# Side-chain swaps in a nanobody against an archaeal HypC/HybG/HupF family hydrogenase formation chaperone

Target chaperone: MCLAIPGKIVEIEGEKAVVDYGSEKREARLLNPEIKKGDYVVVQNKLILQAVPEKEAMESIKLWREALANED

Starting nanobody (the binder), numbered sequentially along its chain: QVQLQESGGGLVQAGGSLRLSCAASGRTSSLNAMGWFRQAPGKEREFVAAVDLILLSTYYADSVKGRFTISRDNAKNTVFLQMNSLKPEDTAVYYCAGEDGGNVLDSPSYAHYWGKGTQVTVSS

Co-folded model of the target and the binder:
Amino acid sequence: MCLAIPGKIVEIEGEKAVVDYGSEKREARLLNPEIKKGDYVVVQNKLILQAVPEKEAMESIKLWREALANED
Amino acid sequence: QVQLQESGGGLVQAGGSLRLSCAASGRTSSLNAMGWFRQAPGKEREFVAAVDLILLSTYYADSVKGRFTISRDNAKNTVFLQMNSLKPEDTAVYYCAGEDGGNVLDSPSYAHYWGKGTQVTVSS
């Protein structure tokens, strides 16, 4: 599942953002000025593609956590 | 409609440790983050630490990294701030804060709920 768990932008500096996935934080490029700190986003190849509505992001995160718990 | 109650403040010598607790009650399912801020006399309220209640990740102010740890009770709406290696500069009123709007709780302007505060005094 490559279009994966959305992450939350927790820091922006220029065209770099830090995206928080809970267990880890990763850097990604942010080129869309309408995307802000606190937004949930989808990242591919270290590029922030789009924001995801908060409710949708929360549901995706819950589904992923449930899937990981069942696998373990 | 969320109430926050701090406890655990007090007087401690430099180098010592103290643990703060914050219990949330009311409509706690609406909270997206909880955290701690502090205010020393003559200064503005500043961010200390927060936990994201959806992602379960933590954030810290640079001044407290490595010394303070935020955690939460998995079954309860309670967060803790473990403060180690305390310095006189850590003296302040510590406030519990909650956020229910989906932002990052790293500034007082993003907090929607505040506790009444608990005094922490670190003597040299």
């Amino acid at each position: 599942m490559c279009l994966a768990i959305p992450g939350k932008i927790v820091e922006i500096e220029g065209e770099k953002a830090v995206v928080d996935y809970g267990s880890e934080k990763r850097e990604a490029r942010l080129l869309n000025p309408e995307i802000k700190k606190g937004d949930y986003v989808v990242v591919q190849n270290k590029l922030i593609l789009q924001a995801v509505p908060e409710k949708e992001a929360m549901e995706s995160i819950k589904l992923w956590r449930e899937a990981l718990a069942n696998e373990d | 409609q969320v109430q926050l109650q701090e406890s655990g403040g007090g007087l401690v010598q430099a180098g010592g440790s103290l643990r703060l607790s914050c219990a949330a009650s009311g409509r706690t399912s609406s909270l997206n983050a909880m955290g701690w801020f502090r205010q020393a006399p003559g200064k503005e309220r500043e961010f200390v630490a927060a936990v994201d209640l959806i992602l379960l990740s933590t954030y810290y102010a640079d001044s407290v990294k490595g010394r303070f740890t935020i955690s939460r009770d998995n079954a309860k709406n309670t967060v803790f701030l473990q403060m180690n290696s305390l310095k006189p500069e850590d003296t302040a009123v510590y406030y519990c804060a909650g956020e229910d709007g989906g932002n990052v709780l790293d500034s007082p302007s993003y907090a929607h709920y505040w506790g009444k505060g608990t005094q922490v005094t670190v003597s040299s």

All structures and effects described here come from computation, not experiment.

## 1. I54->P/N103->R/V104->Y

Binder I54, in CDR2, rests against the target's helical M58 and I61. In CDR3, N103 forms a backbone hydrogen bond with target K8, and V104 contacts target V10 and K37. The binder bearing these swaps is predicted to underperform the parent sequence, the best design so far. No reliable binding mode emerges, and no single swap can be blamed.

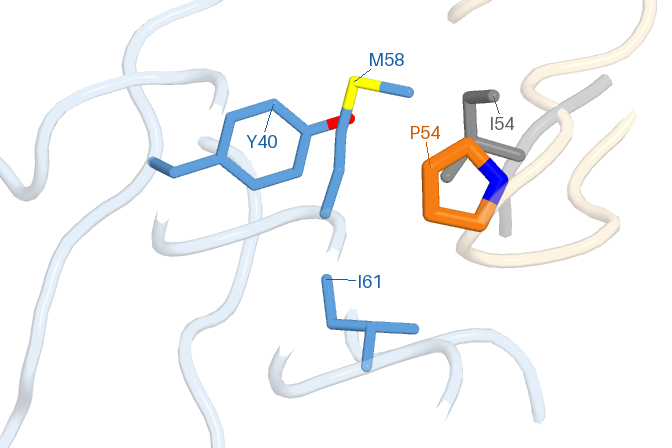
I54->P near target M58 and I61, with the old side chain gray, the new one orange and target residues blue. Here and below, any dashes link polar atoms that lie close in one sampled model; a bond that most other predictions lack is treated as absent in the text.

## 2. L55->M/N103->R/V104->Y

The same CDR3 swaps accompany one at CDR2's L55, which lies against target K8, D20, Y21 and I61. Modeling suggests that the binder loses affinity. Its placement is again uncertain, casting suspicion on the shared CDR3 pair without singling out either member.

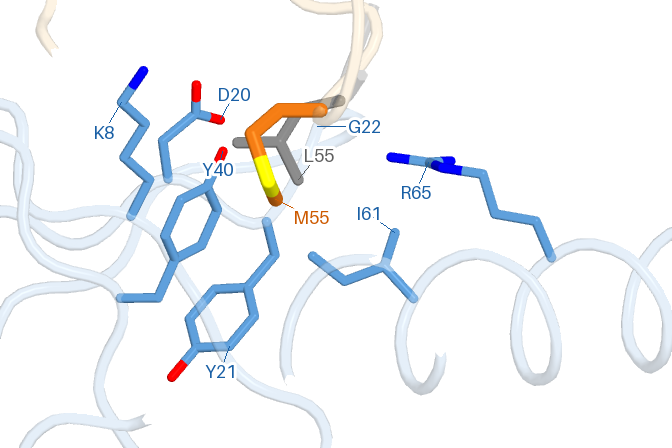
L55->M among target K8, D20, Y21 and I61.

## 3. I54->P

Binder I54, the contact with target M58 and I61, now changes alone. The swap is likely a setback for predicted binding. The complex cannot be modeled with confidence; in this sequence, proline may cover the helix too sparsely or constrain CDR2 unfavorably.

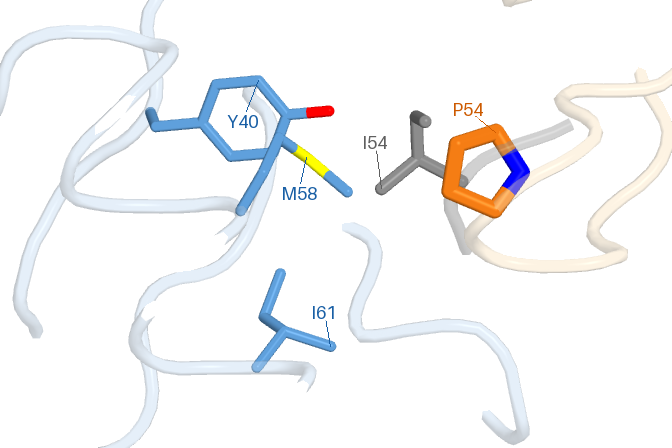
I54->P beside target Y40, M58 and I61.

## 4. L55->M/Y59->L/N103->R

Swaps at binder L55 and N103, both neighbors of target K8, join one at CDR2's Y59, which leans on target V10. In the model, this combination helps binding, and it becomes the parent sequence.

M55 keeps leucine's contacts and adds a backbone hydrogen bond to target R65. R103 preserves the backbone bond to K8, L59 only grazes target K25, and binder D52 approaches the like-charged target D20. Flexible methionine may fit its site better, but the credit belongs to the set.

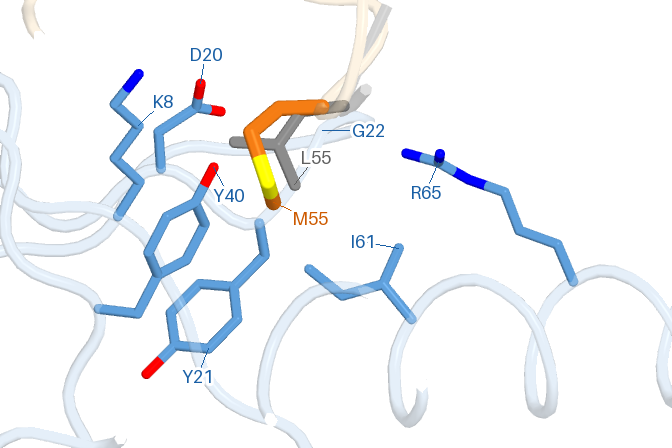
L55->M with target K8, D20, Y21, I61 and R65.

## 5. D52->W/L56->K/T58->P

In CDR2, D52 forms a salt bridge with target K8, L56 contacts target R65, and T58 makes a backbone hydrogen bond with target K25. If these swaps are applied, predicted binding falls sharply. No dependable complex results, and each swap is suspect: tryptophan removes a charge pair, lysine brings positive charge toward arginine, and proline restricts the backbone.

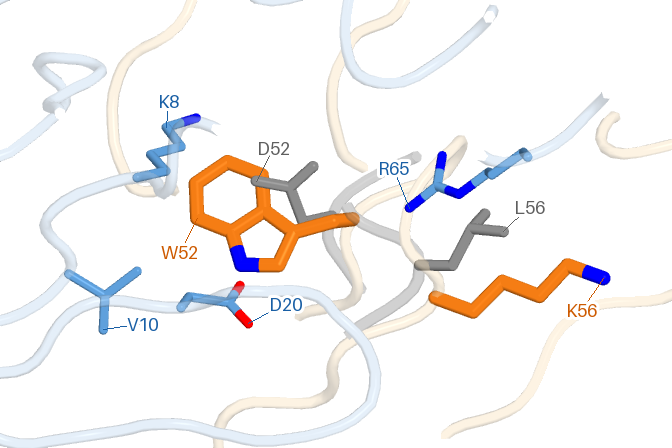
D52->W/L56->K, overlaid on the parent's pose, with target K8, D20 and R65.

## 6. N32->K

Binder N32, in CDR1, has only marginal contact with the target's helical E54 in the parent sequence. The swap strengthens the predicted interaction and is carried forward. K32 forms a salt bridge with that glutamate, probably because lysine supplies both reach and a complementary charge.

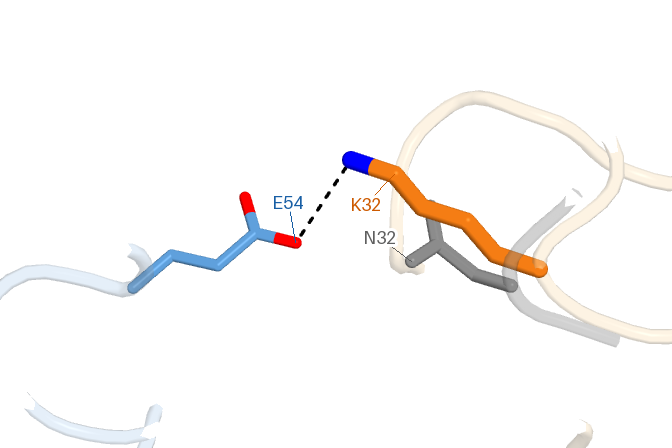
N32->K opposite target E54.

## 7. I54->P

In the current parent sequence, binder I54 contacts target M58 and makes a backbone hydrogen bond with target R65. The binder bearing proline is predicted to underperform its parent. Both contacts survive, binder L59 meets target V10, and binder D52 moves away from target D20, so the contacts do not explain the decline.

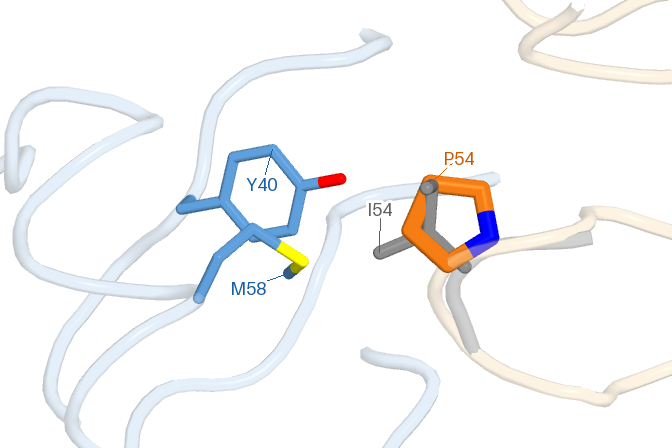
I54->P next to target Y40 and M58.

## 8. S57->R/G102->V/R103->N

CDR2's S57 hydrogen-bonds to target D20 and sits against target G22, while CDR3's G102 and R103 both make backbone hydrogen bonds with target K8. Modeling suggests a large loss of affinity. The binder finds no well-defined position. Enlarging the serine or glycine could crowd these close approaches, although neither effect is separable from the return to N103.

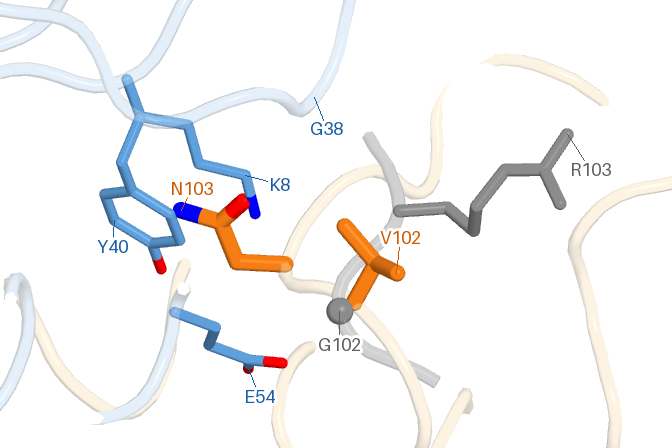
G102->V/R103->N, overlaid on the parent's pose, with target K8, G38 and Y40.

## 9. I54->L

Binder I54, still beside target M58 and R65, is exchanged for its isomer. The swap is likely an improvement in predicted binding, and it enters the parent sequence. L54 retains those contacts and also reaches target E54. Branching farther from the backbone may let leucine follow the helix surface more closely.

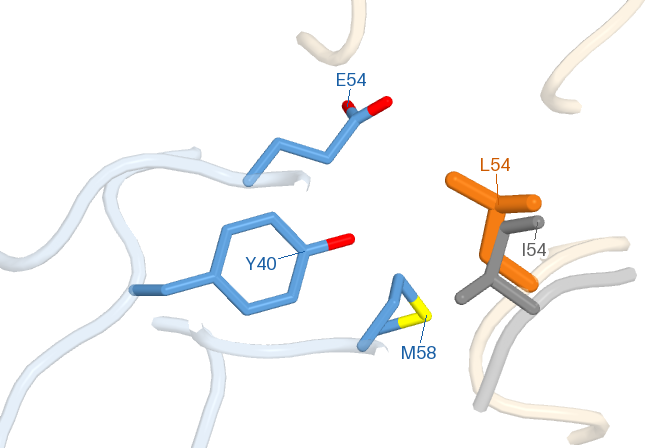
Binder I54->L with target Y40, E54 and M58.

## 10. L54->P/D100->S/V104->Y

Binder L54 touches target E54, M58 and R65. In CDR3, D100 has no persistent target contact, and V104 lies against target V10 and K37. In the model, this combination hurts binding severely.

Y104 contacts target K8, V10 and D20, hydrogen-bonding to D20 and the K8 backbone, while S100 makes no lasting contact. However, P54 and binder K32 both lose packing against target E54, and R103 loses its backbone bond to K8. These losses may outweigh the gains, or D100 may support the loop's shape.

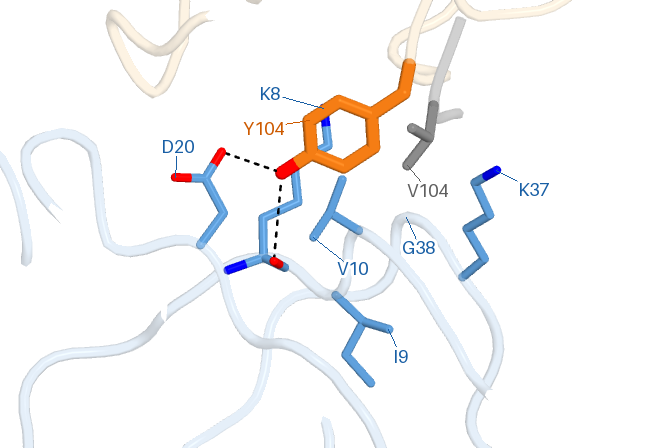
V104->Y among target K8, V10, D20 and K37.

## 11. L54->P/V104->Y/Y110->D

The same swaps at binder L54 and V104 are combined with one at CDR3's Y110, which has no stable target contact, while D100 remains. If these swaps are applied, predicted binding rises, and the variant becomes the parent sequence.

Y104 makes the same hydrogen bonds, and its ring also reaches target I9, K37 and G38. R103 trades its K8 backbone bond for a salt bridge with target D39, and D110 brushes target K37. P54 holds target M58 and R65, although packing against target E54 is again lost, as is that between M55 and target Y40. The contrast with trial 10 could reflect keeping D100, adding D110 near a lysine, or both.

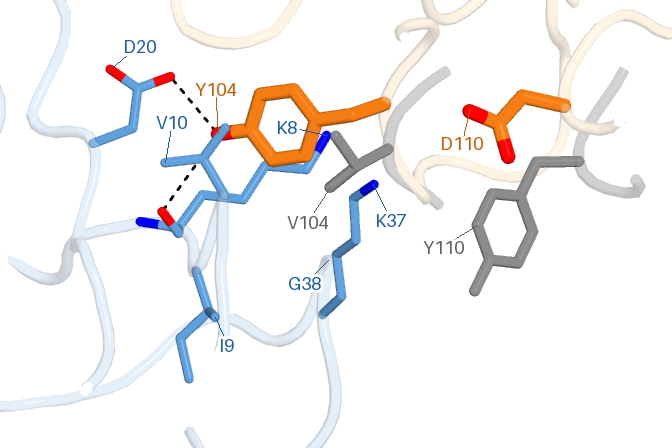
V104->Y/Y110->D with target K8, I9, V10, D20, K37 and G38.

## 12. D106->S

Binder D106, in CDR3, forms a salt bridge with K37 in a target loop. The swap greatly weakens the predicted interaction. S106 still hydrogen-bonds to K37, but binder Y104 loses target I9 and its bond to the K8 backbone. The charge pair probably both attracts the target and holds the tyrosine in place.

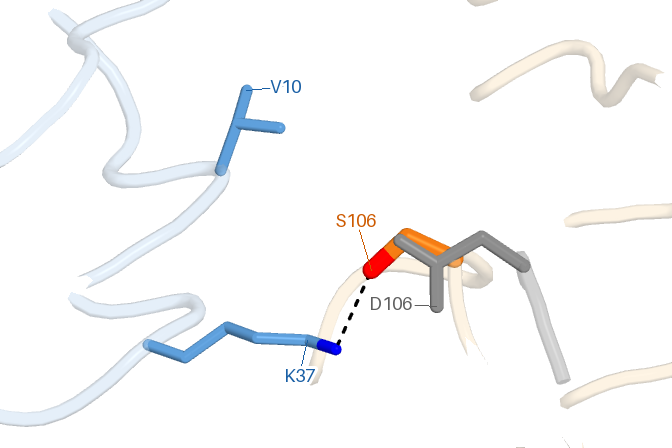
D106->S near target V10 and K37.

## 13. K32->R/S57->Q/Y104->R

Binder K32 pairs with target E54, S57 hydrogen-bonds to target D20, and Y104 spans the surface from target K8 to K37. The binder bearing these swaps is predicted to fall far short of the parent sequence. No credible arrangement is found. R32 conserves the charge, so crowding by Q57, or placing R104 between target lysines, seems a likelier cause.

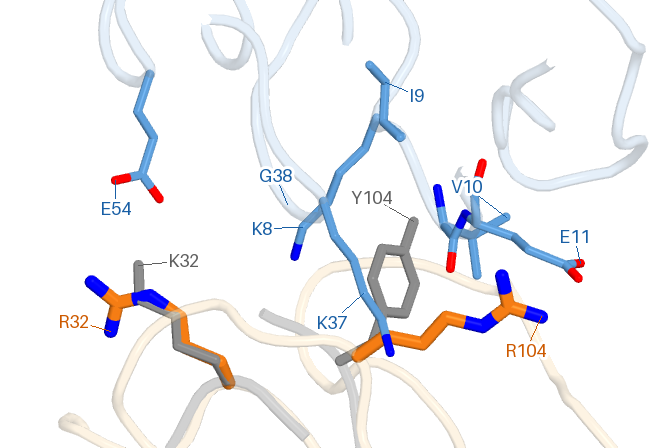
K32->R/Y104->R, overlaid on the parent's pose, with target K8, V10, K37 and E54.

## 14. Y104->P

Binder Y104, which covers target K8, I9, V10, K37 and G38 and hydrogen-bonds to D20, changes alone. Modeling suggests that the binder loses much of its affinity. Its position becomes indeterminate, plausibly because proline lacks the broad ring and hydroxyl and may bend CDR3.

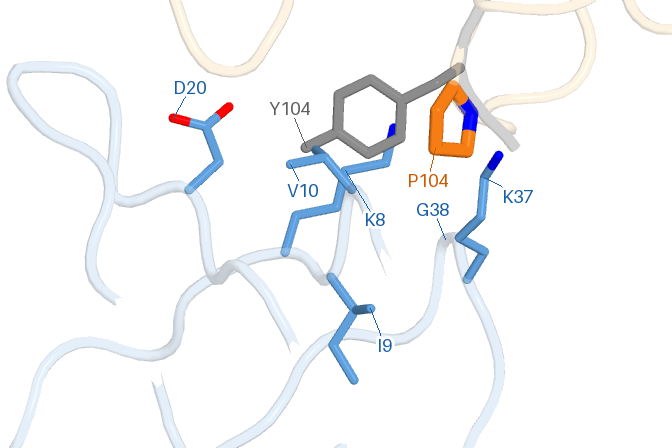
Y104->P facing target K8, I9, V10, D20 and K37.

## 15. S57->T

Binder S57, bonded to target D20 and close against G22, gains a methyl group. The swap is likely a major setback for predicted binding. T57 keeps the hydrogen bond but presses against D20 instead of G22. Binder T58 loses its backbone bond to target K25, and Y104 its bond to the K8 backbone, suggesting that even slight bulk here shifts both loops.

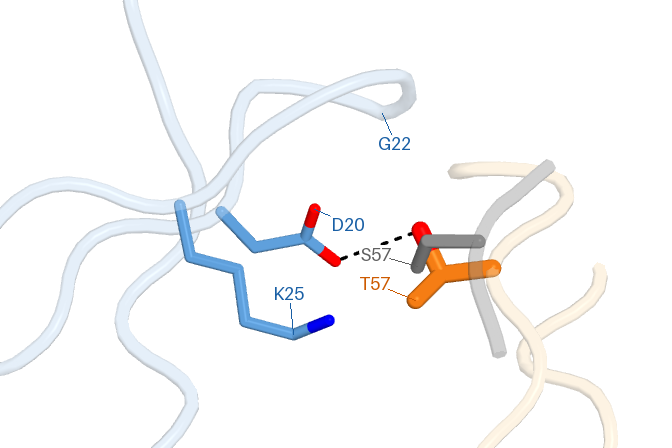
S57->T with target D20, G22 and K25.

## 16. Y104->E

An acidic side chain replaces binder Y104, whose contacts include target K8, V10, D20 and K37. In the model, this hurts binding severely. No trustworthy complex forms. Despite the nearby lysines, glutamate probably covers V10 poorly and is repelled by D20.

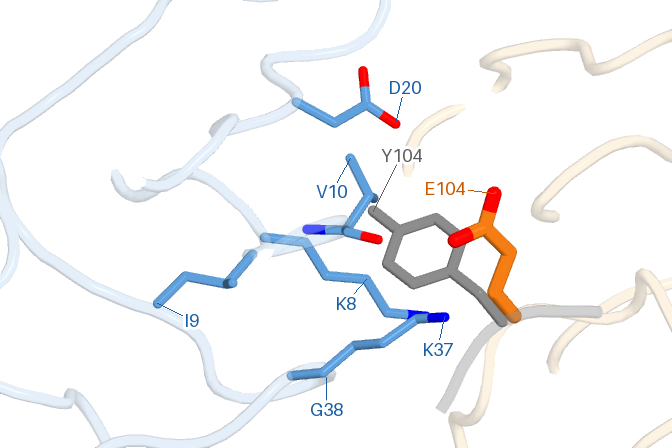
Y104->E amid target K8, V10, D20 and K37.

## What the predictions favor

The best design, from trial 11, carries N32->K/I54->P/L55->M/Y59->L/N103->R/V104->Y/Y110->D. It has a confidently modeled interface and is predicted to bind far better than the starting nanobody.

Final sequence: QVQLQESGGGLVQAGGSLRLSCAASGRTSSLKAMGWFRQAPGKEREFVAAVDLPMLSTLYADSVKGRFTISRDNAKNTVFLQMNSLKPEDTAVYYCAGEDGGRYLDSPSDAHYWGKGTQVTVSS

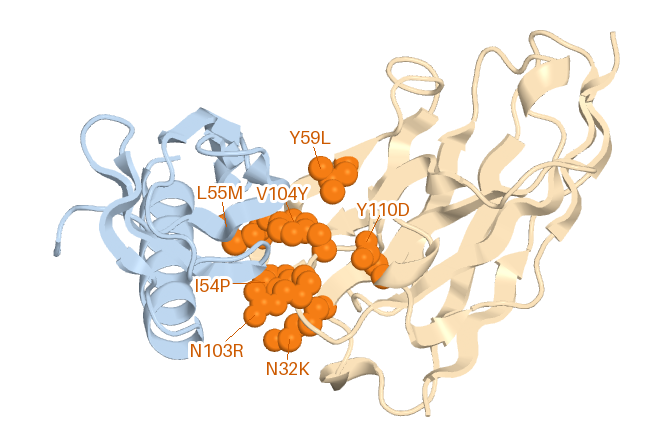
The final complex, with the target pale blue, the binder pale orange and side chains differing from the start as orange spheres.

The predictions favor complementary charges: binder K32 against target E54, and binder D106 against target K37, each supported by a single swap. Binder D52 and R103 pair similarly with target K8 and D39, though neither is tested alone.

Along the target's strands, the models favor tyrosine at binder position 104, covering K8 through V10 and hydrogen-bonding to D20, and a small serine at 57. Binder T58 and G102 supply backbone bonds, while the nonpolar M55, L56 and L59 meet target Y21 and I61, R65, and V10, respectively. Binder position 54 suits a nonpolar side chain against target M58: leucine is favored as a single swap, whereas proline is part of a gain only alongside Y104 and D110.

The predictions argue against added bulk at binder position 57, loss of the negative charge at 106, and proline or glutamate at 104. They also urge caution with D100, which may matter without touching the target.